Side-chain substitutions in a minibinder against an archaeal YkgJ family protein

The target is a YkgJ family cysteine cluster protein from Archaea, possibly just one domain of it. The binder is a helical minibinder of 94 residues. All structures and changes in binding here come from computation, and none has been measured.

Target sequence: MELTEEDIRRIEKLGFKREGFTVTHADGRVTLKNVNGHCIFLDESTGKCTIYPHRPIGCRLYPIIYDEASGDVTVDPECPAAYTVSRKELEKARSKVLKLIKTIEREALARLRIHP

Starting binder: VSEEKREAARLLIRLIAEGRFEEASREFDRRFRSFRAELAEQRARGESEVYEELEAVLRALERFLEEARRKGPGLSEESYREMYRMYRRLNRLL

Predicted structure:
Amino acid sequence: MELTEEDIRRIEKLGFKREGFTVTHADGRVTLKNVNGHCIFLDESTGKCTIYPHRPIGCRLYPIIYDEASGDVTVDPECPAAYTVSRKELEKARSKVLKLIKTIEREALARLRIHP
Amino acid sequence: VSEEKREAARLLIRLIAEGRFEEASREFDRRFRSFRAELAEQRARGESEVYEELEAVLRALERFLEEARRKGPGLSEESYREMYRMYRRLNRLL
Repeated sequence: MELTEEDIRRIEKLGFKREGFTVTHADGRVTLKNVNGHCIFLDESTGKCTIYPHRPIGCRLYPIIYDEASGDVTVDPECPAAYTVSRKELEKARSKVLKLIKTIEREALARLRIHP
Repeated sequence: VSEEKREAARLLIRLIAEGRFEEASREFDRRFRSFRAELAEQRARGESEVYEELEAVLRALERFLEEARRKGPGLSEESYREMYRMYRRLNRLL
């Protein structure tokens, strides 16, 4: 899951260190850390997120995602519940997903020291 | 895809970040010329969606570098964001 700096700050306020839950990539993106093939905040015993009220914006919007290949907002076809997402729900979330992508891109450029 | 091409992509982004657009353009051309020729040959012999996407991504980065050389400090945030999208796609495909 790709993170904004706002997402990171929100999780840090819970008492977690950035280095403990993030991976910074060569392309400037920051993602949630995975452990044993799942999100670091997934409780394996319950199958629940341990930080649910404070989830990253991308987690709140899932299964509605940005598809880089098409350049469009879509429903993740790998989600078992993808068929339950109405067209109305998709359109309501579209602007939020696009805003998220712009924020991620701007922050990644800044981490690469690229300033318009 | 070779580690050489991943290294070339990292060099490209570093030169762009430093505002060295003439050098970025020369290194892009030098390091990707034979690769682009190979992609065109592979596509001509039997098209693959991956080869077509790679070719398009490299063409888009070339267009960015041409714009950057002309505009320098006048480059828009939108131009940089488009370049970043192409760089991410390149890293995914390499």

The site consists of a target helix running from K102 to R113, the tail after it, loops at A26/D27 and E68/A69, and R29 on a strand. The binder meets it mainly with helix 4, whose Y84 lies against target E105, A108, L109 and L112 and hydrogen bonds to the backbone of D27. Each mutant is compared with the baseline, meaning the best design so far.

Per the model, I16L probably impairs recognition of the target severely. Binder I16, in helix 1, only grazes target I114, yet with leucine no reliable pose emerges. So little contact does not explain the loss, though the different branching might disturb the binder's own packing.

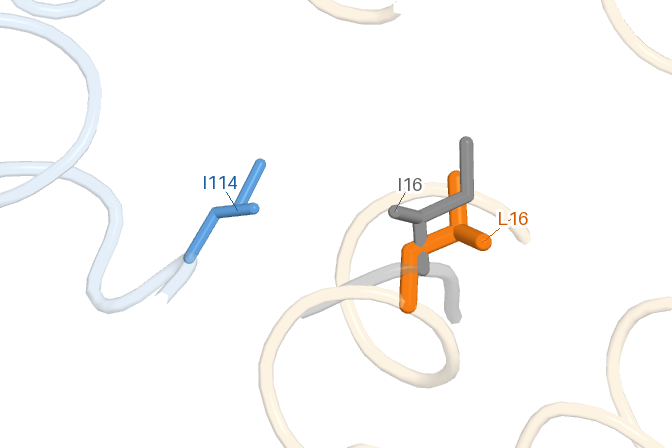
I16L near target I114, with the old side chain gray, the new one orange and target residues blue. Each close-up shows one of several predicted models, with close polar atoms joined by dashes; some don't hold up in repeat predictions, and the text doesn't count them.

Predicted binding after R88M is far worse than the baseline's. Binder R88, in helix 4, forms salt bridges with target E2 and E68, despite the like charge of R29 nearby. Methionine keeps much of the length but has no charge to offer these acids, which may be why the model cannot place the mutant with confidence.

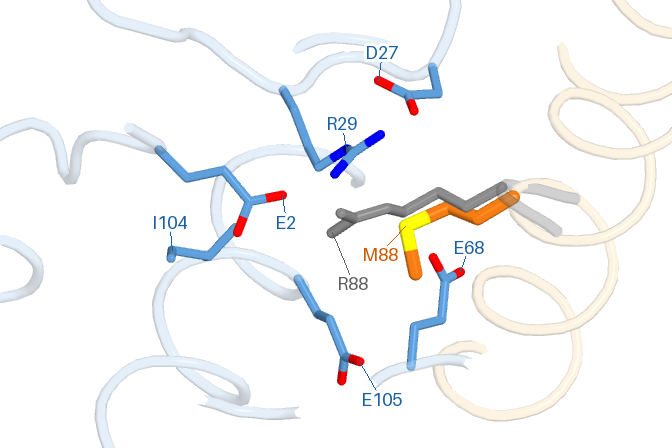
R88M with target E2, D27, R29 and E68.

The computed affinity of Y80V comes out far behind. The binder's Y80 ring, in helix 4, rests against I114 and P116 in the target's tail, while the mutant has no dependable pose. Valine is smaller and, being beta-branched, less suited to a helix, and either could matter.

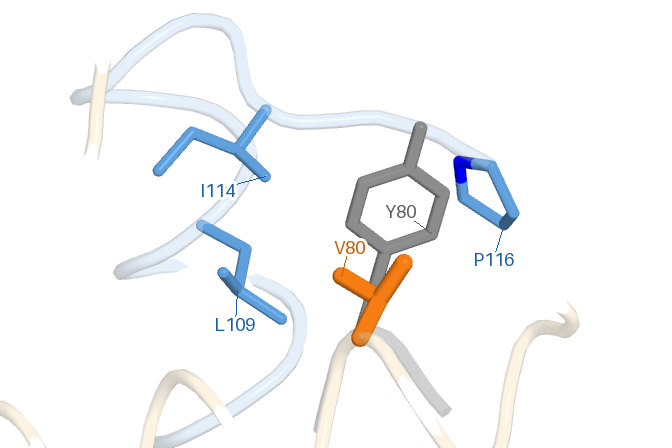
Y80V with target L109, I114 and P116.

R92K probably leaves recognition intact, according to the model. Binder R92, near the end of helix 4, makes a salt bridge with target E68, whereas lysine holds no lasting contact. That bridge seems dispensable here, but with no gain the baseline keeps arginine.

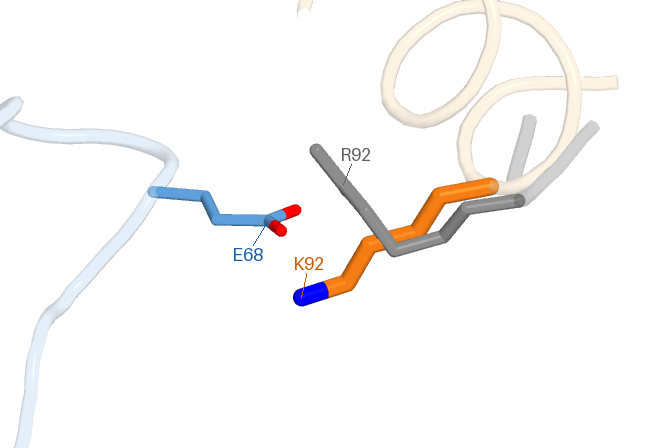
R92K beside target E68.

With Y87E, binding is predicted to be much weaker. Binder Y87, in helix 4, lies against target D27, and the glutamate mutant yields no trustworthy pose. Removing the ring and putting an acid beside an aspartate plausibly both hurt.

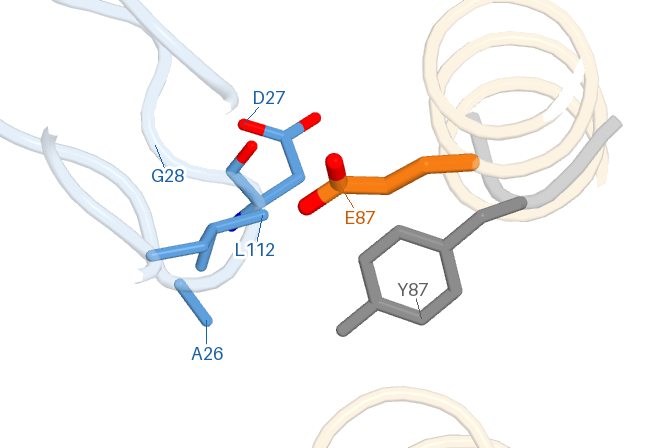
Y87E, laid onto the earlier design's pose, with target A26, D27, G28 and L112.

R88T falls far behind the baseline in modelled affinity. Threonine touches target D27, and binder A17 picks up I114, but the salt bridges to E2 and E68 are gone. A short neutral side chain apparently cannot replace them in this setting.

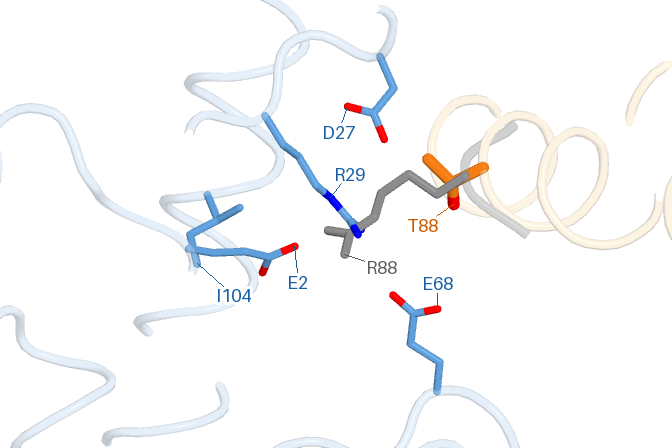
R88T with target E2, D27, R29 and E68.

The model says R88G probably damages recognition badly. Glycine gives up the same salt bridges and tends to loosen a helix, and no convincing pose is found. Three quite different replacements now point to the value of arginine on this baseline.

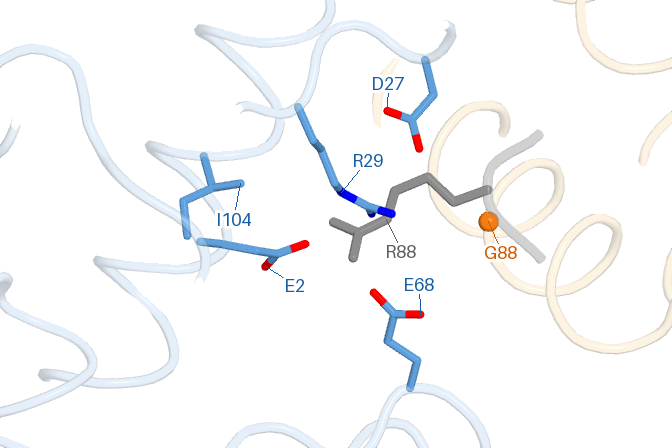
R88G with target E2, D27, R29 and E68.

Predicted binding after E18Q is better than the baseline's. Binder E18, in helix 1, has no steady partner, but glutamine hydrogen bonds to the backbone of target L112 and H115. Its amide can donate to backbone carbonyls, which a charged glutamate cannot, and that likely helps at the end of the target helix. The pose shifts: binder R14 bonds to the A26 backbone, and A17 meets L112 and makes a backbone hydrogen bond to R113, while E77 and Y80 let go of the tail. This mutant becomes the baseline.

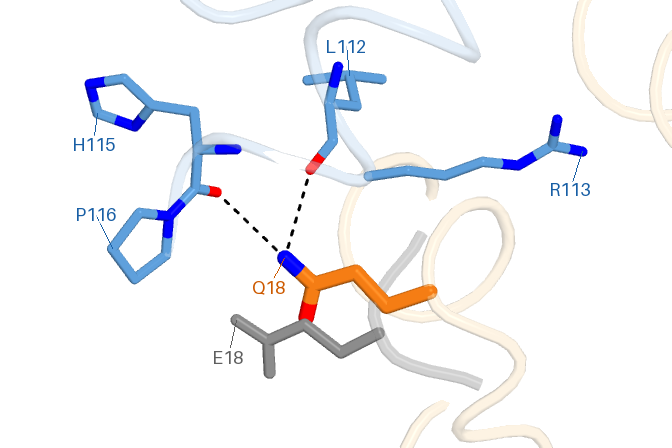
E18Q, with the old binder laid onto the new pose, beside target L112, R113, H115 and P116.

Y87A comes out behind in computed affinity. In the shifted pose, binder Y87 both leans on target D27 and hydrogen bonds to it, and alanine does neither. Contacts rearrange elsewhere, with binder I13 moving from L112 to D27, but evidently without making up for the tyrosine.

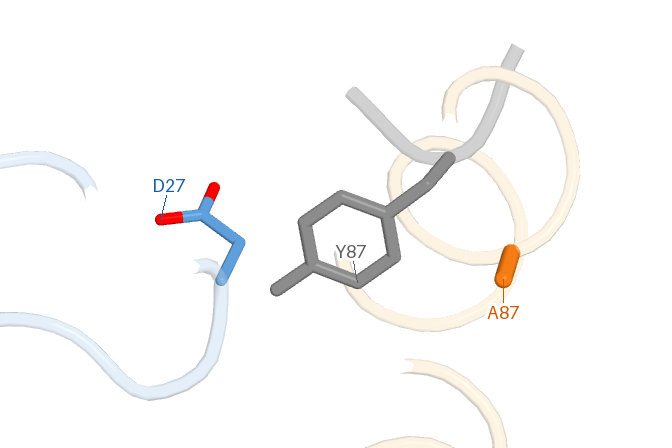
Y87A beside target D27.

Per the model, R10D/I13L/R81L probably enhances recognition. In helix 1, position 10 only brushes target A26 before and after, while L13 keeps the L112 contact and adds D27. In helix 4, R81 has a salt bridge to target E105 but sits near the positive K102. Leucine drops both the bridge and the repulsion, lying along K102, E105 and R106, whose carbon stems may suit a nonpolar partner. Binder E77 also switches its salt bridge from R113 to R106. No single substitution can be credited, and all three enter the baseline.

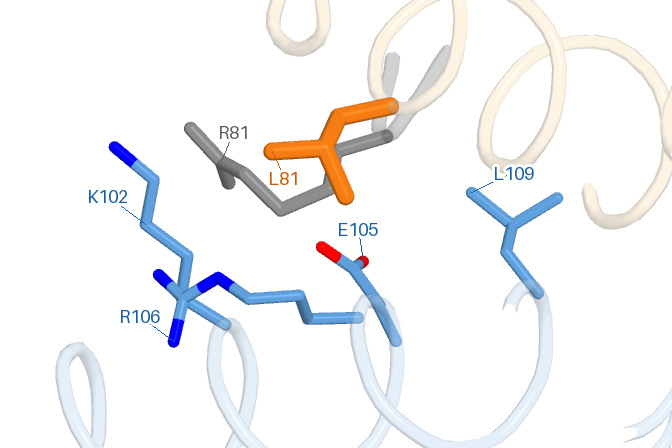
R81L with target K102, E105, R106 and L109.

Modelled binding after Y80I is far worse. Binder Y80 by now only skims target L109 and R113, and isoleucine actually sits more firmly on L109, but the neighboring E77 and L81 lose packing against R106 and K102. As with valine, losing the ring or adding a beta branch may unsettle helix 4.

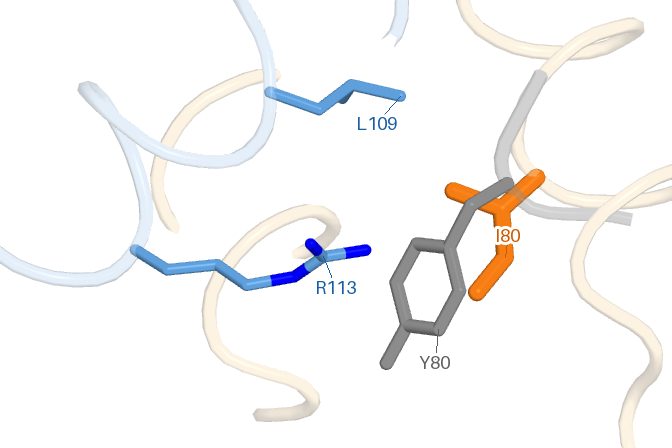
Y80I with target L109 and R113.

The predicted affinity of R92A trails the baseline's. Alanine touches target E68 and A69 but makes no salt bridge, and binder R88 loses the one it has formed with D27. Since lysine was tolerated earlier without a bridge, the cost may lie in this wider rearrangement.

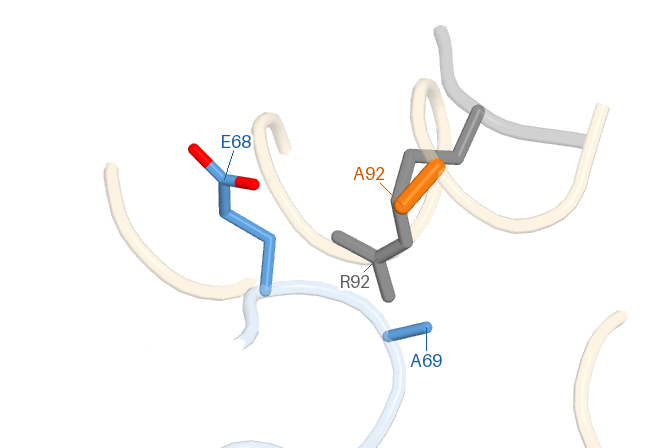
R92A with target E68 and A69.

L13A/R88S/R92H probably leaves recognition about where it is, per the model. A13 gives up target D27 and scarcely reaches L112. S88 trades the salt bridges to D27 and E68 for a hydrogen bond to R29, removing a like-charge pairing, and H92 lies against E68 and A69 without a bridge. R88 is therefore replaceable in at least one combination, perhaps through compensation. The baseline stays.

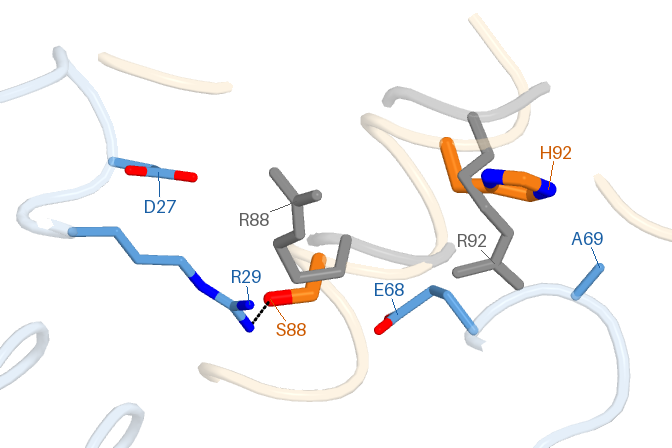
R88S/R92H with target D27, R29, E68 and A69.

With V1S, predicted binding improves on the baseline. Neither valine nor serine at the binder's N-terminus makes steady contact with the target, so the interface offers no explanation. The serine is carried forward.

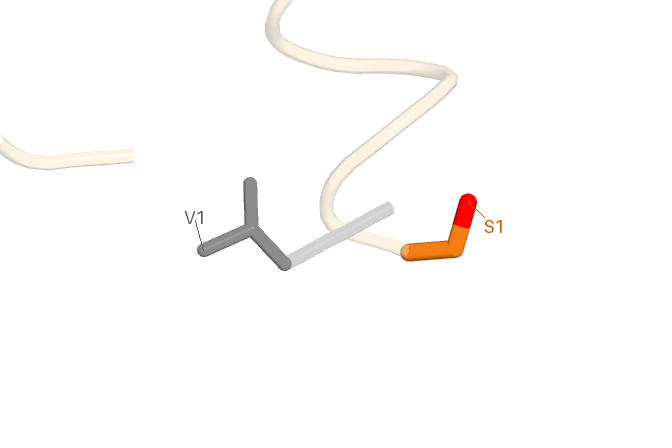
V1S, with the old binder laid onto the new pose and no target residue close enough to draw.

A17G/L81M/M83F comes out far behind in computed affinity. G17 loses alanine's contact with target L112 and its backbone bond to R113, and Q18 next door loses its backbone hydrogen bonds. M81 only loosely touches the stretch that leucine covers, and F83 gives up a faint contact with L109. Glycine may loosen helix 1, but the three effects cannot be separated.

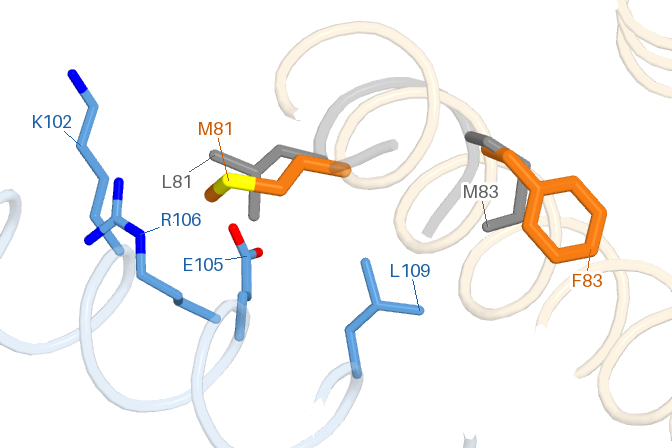
L81M/M83F with target K102, E105, R106 and L109.

The model suggests that Q18E/R88Q/R92I greatly impairs recognition. E18 loses the bonds to the target's L112 and H115 backbone, Q88 hardly reaches D27 and R29, and I92 touches E68 and A69, with neither forming a salt bridge. Binder R89 gains hydrogen bonds to the E68 and A69 backbone, apparently too little to compensate. The loss fits the earlier single substitutions at 18 and 88, without isolating either.

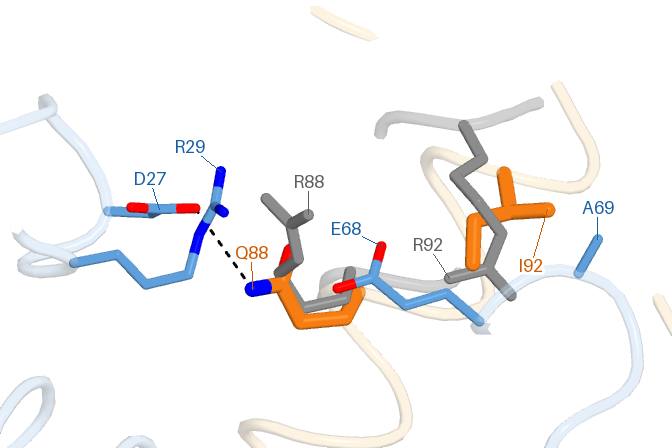
R88Q/R92I with target D27, R29, E68 and A69.

The best design overall is V1S/R10D/I13L/E18Q/R81L. It is predicted to bind far better than the start, and its modelled interface is confident.

Final binder: SSEEKREAADLLLRLIAQGRFEEASREFDRRFRSFRAELAEQRARGESEVYEELEAVLRALERFLEEARRKGPGLSEESYLEMYRMYRRLNRLL

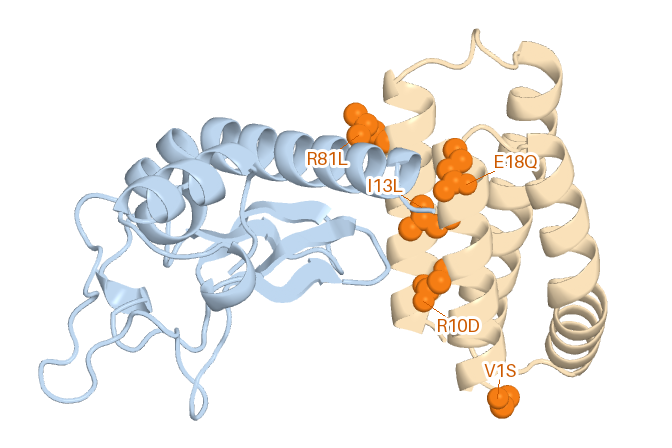
The whole final complex, with the target pale blue, the binder pale orange and side chains that differ from the start as orange spheres.

For this target, the predictions favor a helix 1 that grips the end of the target helix, with a neutral amide at binder position 18 for the L112 and H115 backbone. A17 and L13 sit against L112, though neither was tested alone. On helix 4 they favor tyrosine at 87 against target D27, tyrosine at 80 despite its light contact, and arginine at 88 toward D27 and E68. Position 92 toward E68 is more forgiving, accepting lysine. Leucine at 81 along target K102, E105 and R106 is supported only as part of a group. Binder Y84 and the salt bridges from E77, E78 and R85 to target R106, K102 and E105 also carry the modelled interface, but were never varied.

The predictions argue against an acid at binder position 18 or 87, alanine at 87 or 92, beta-branched residues at 80, leucine at 16, and a neutral replacement for R88 made on its own.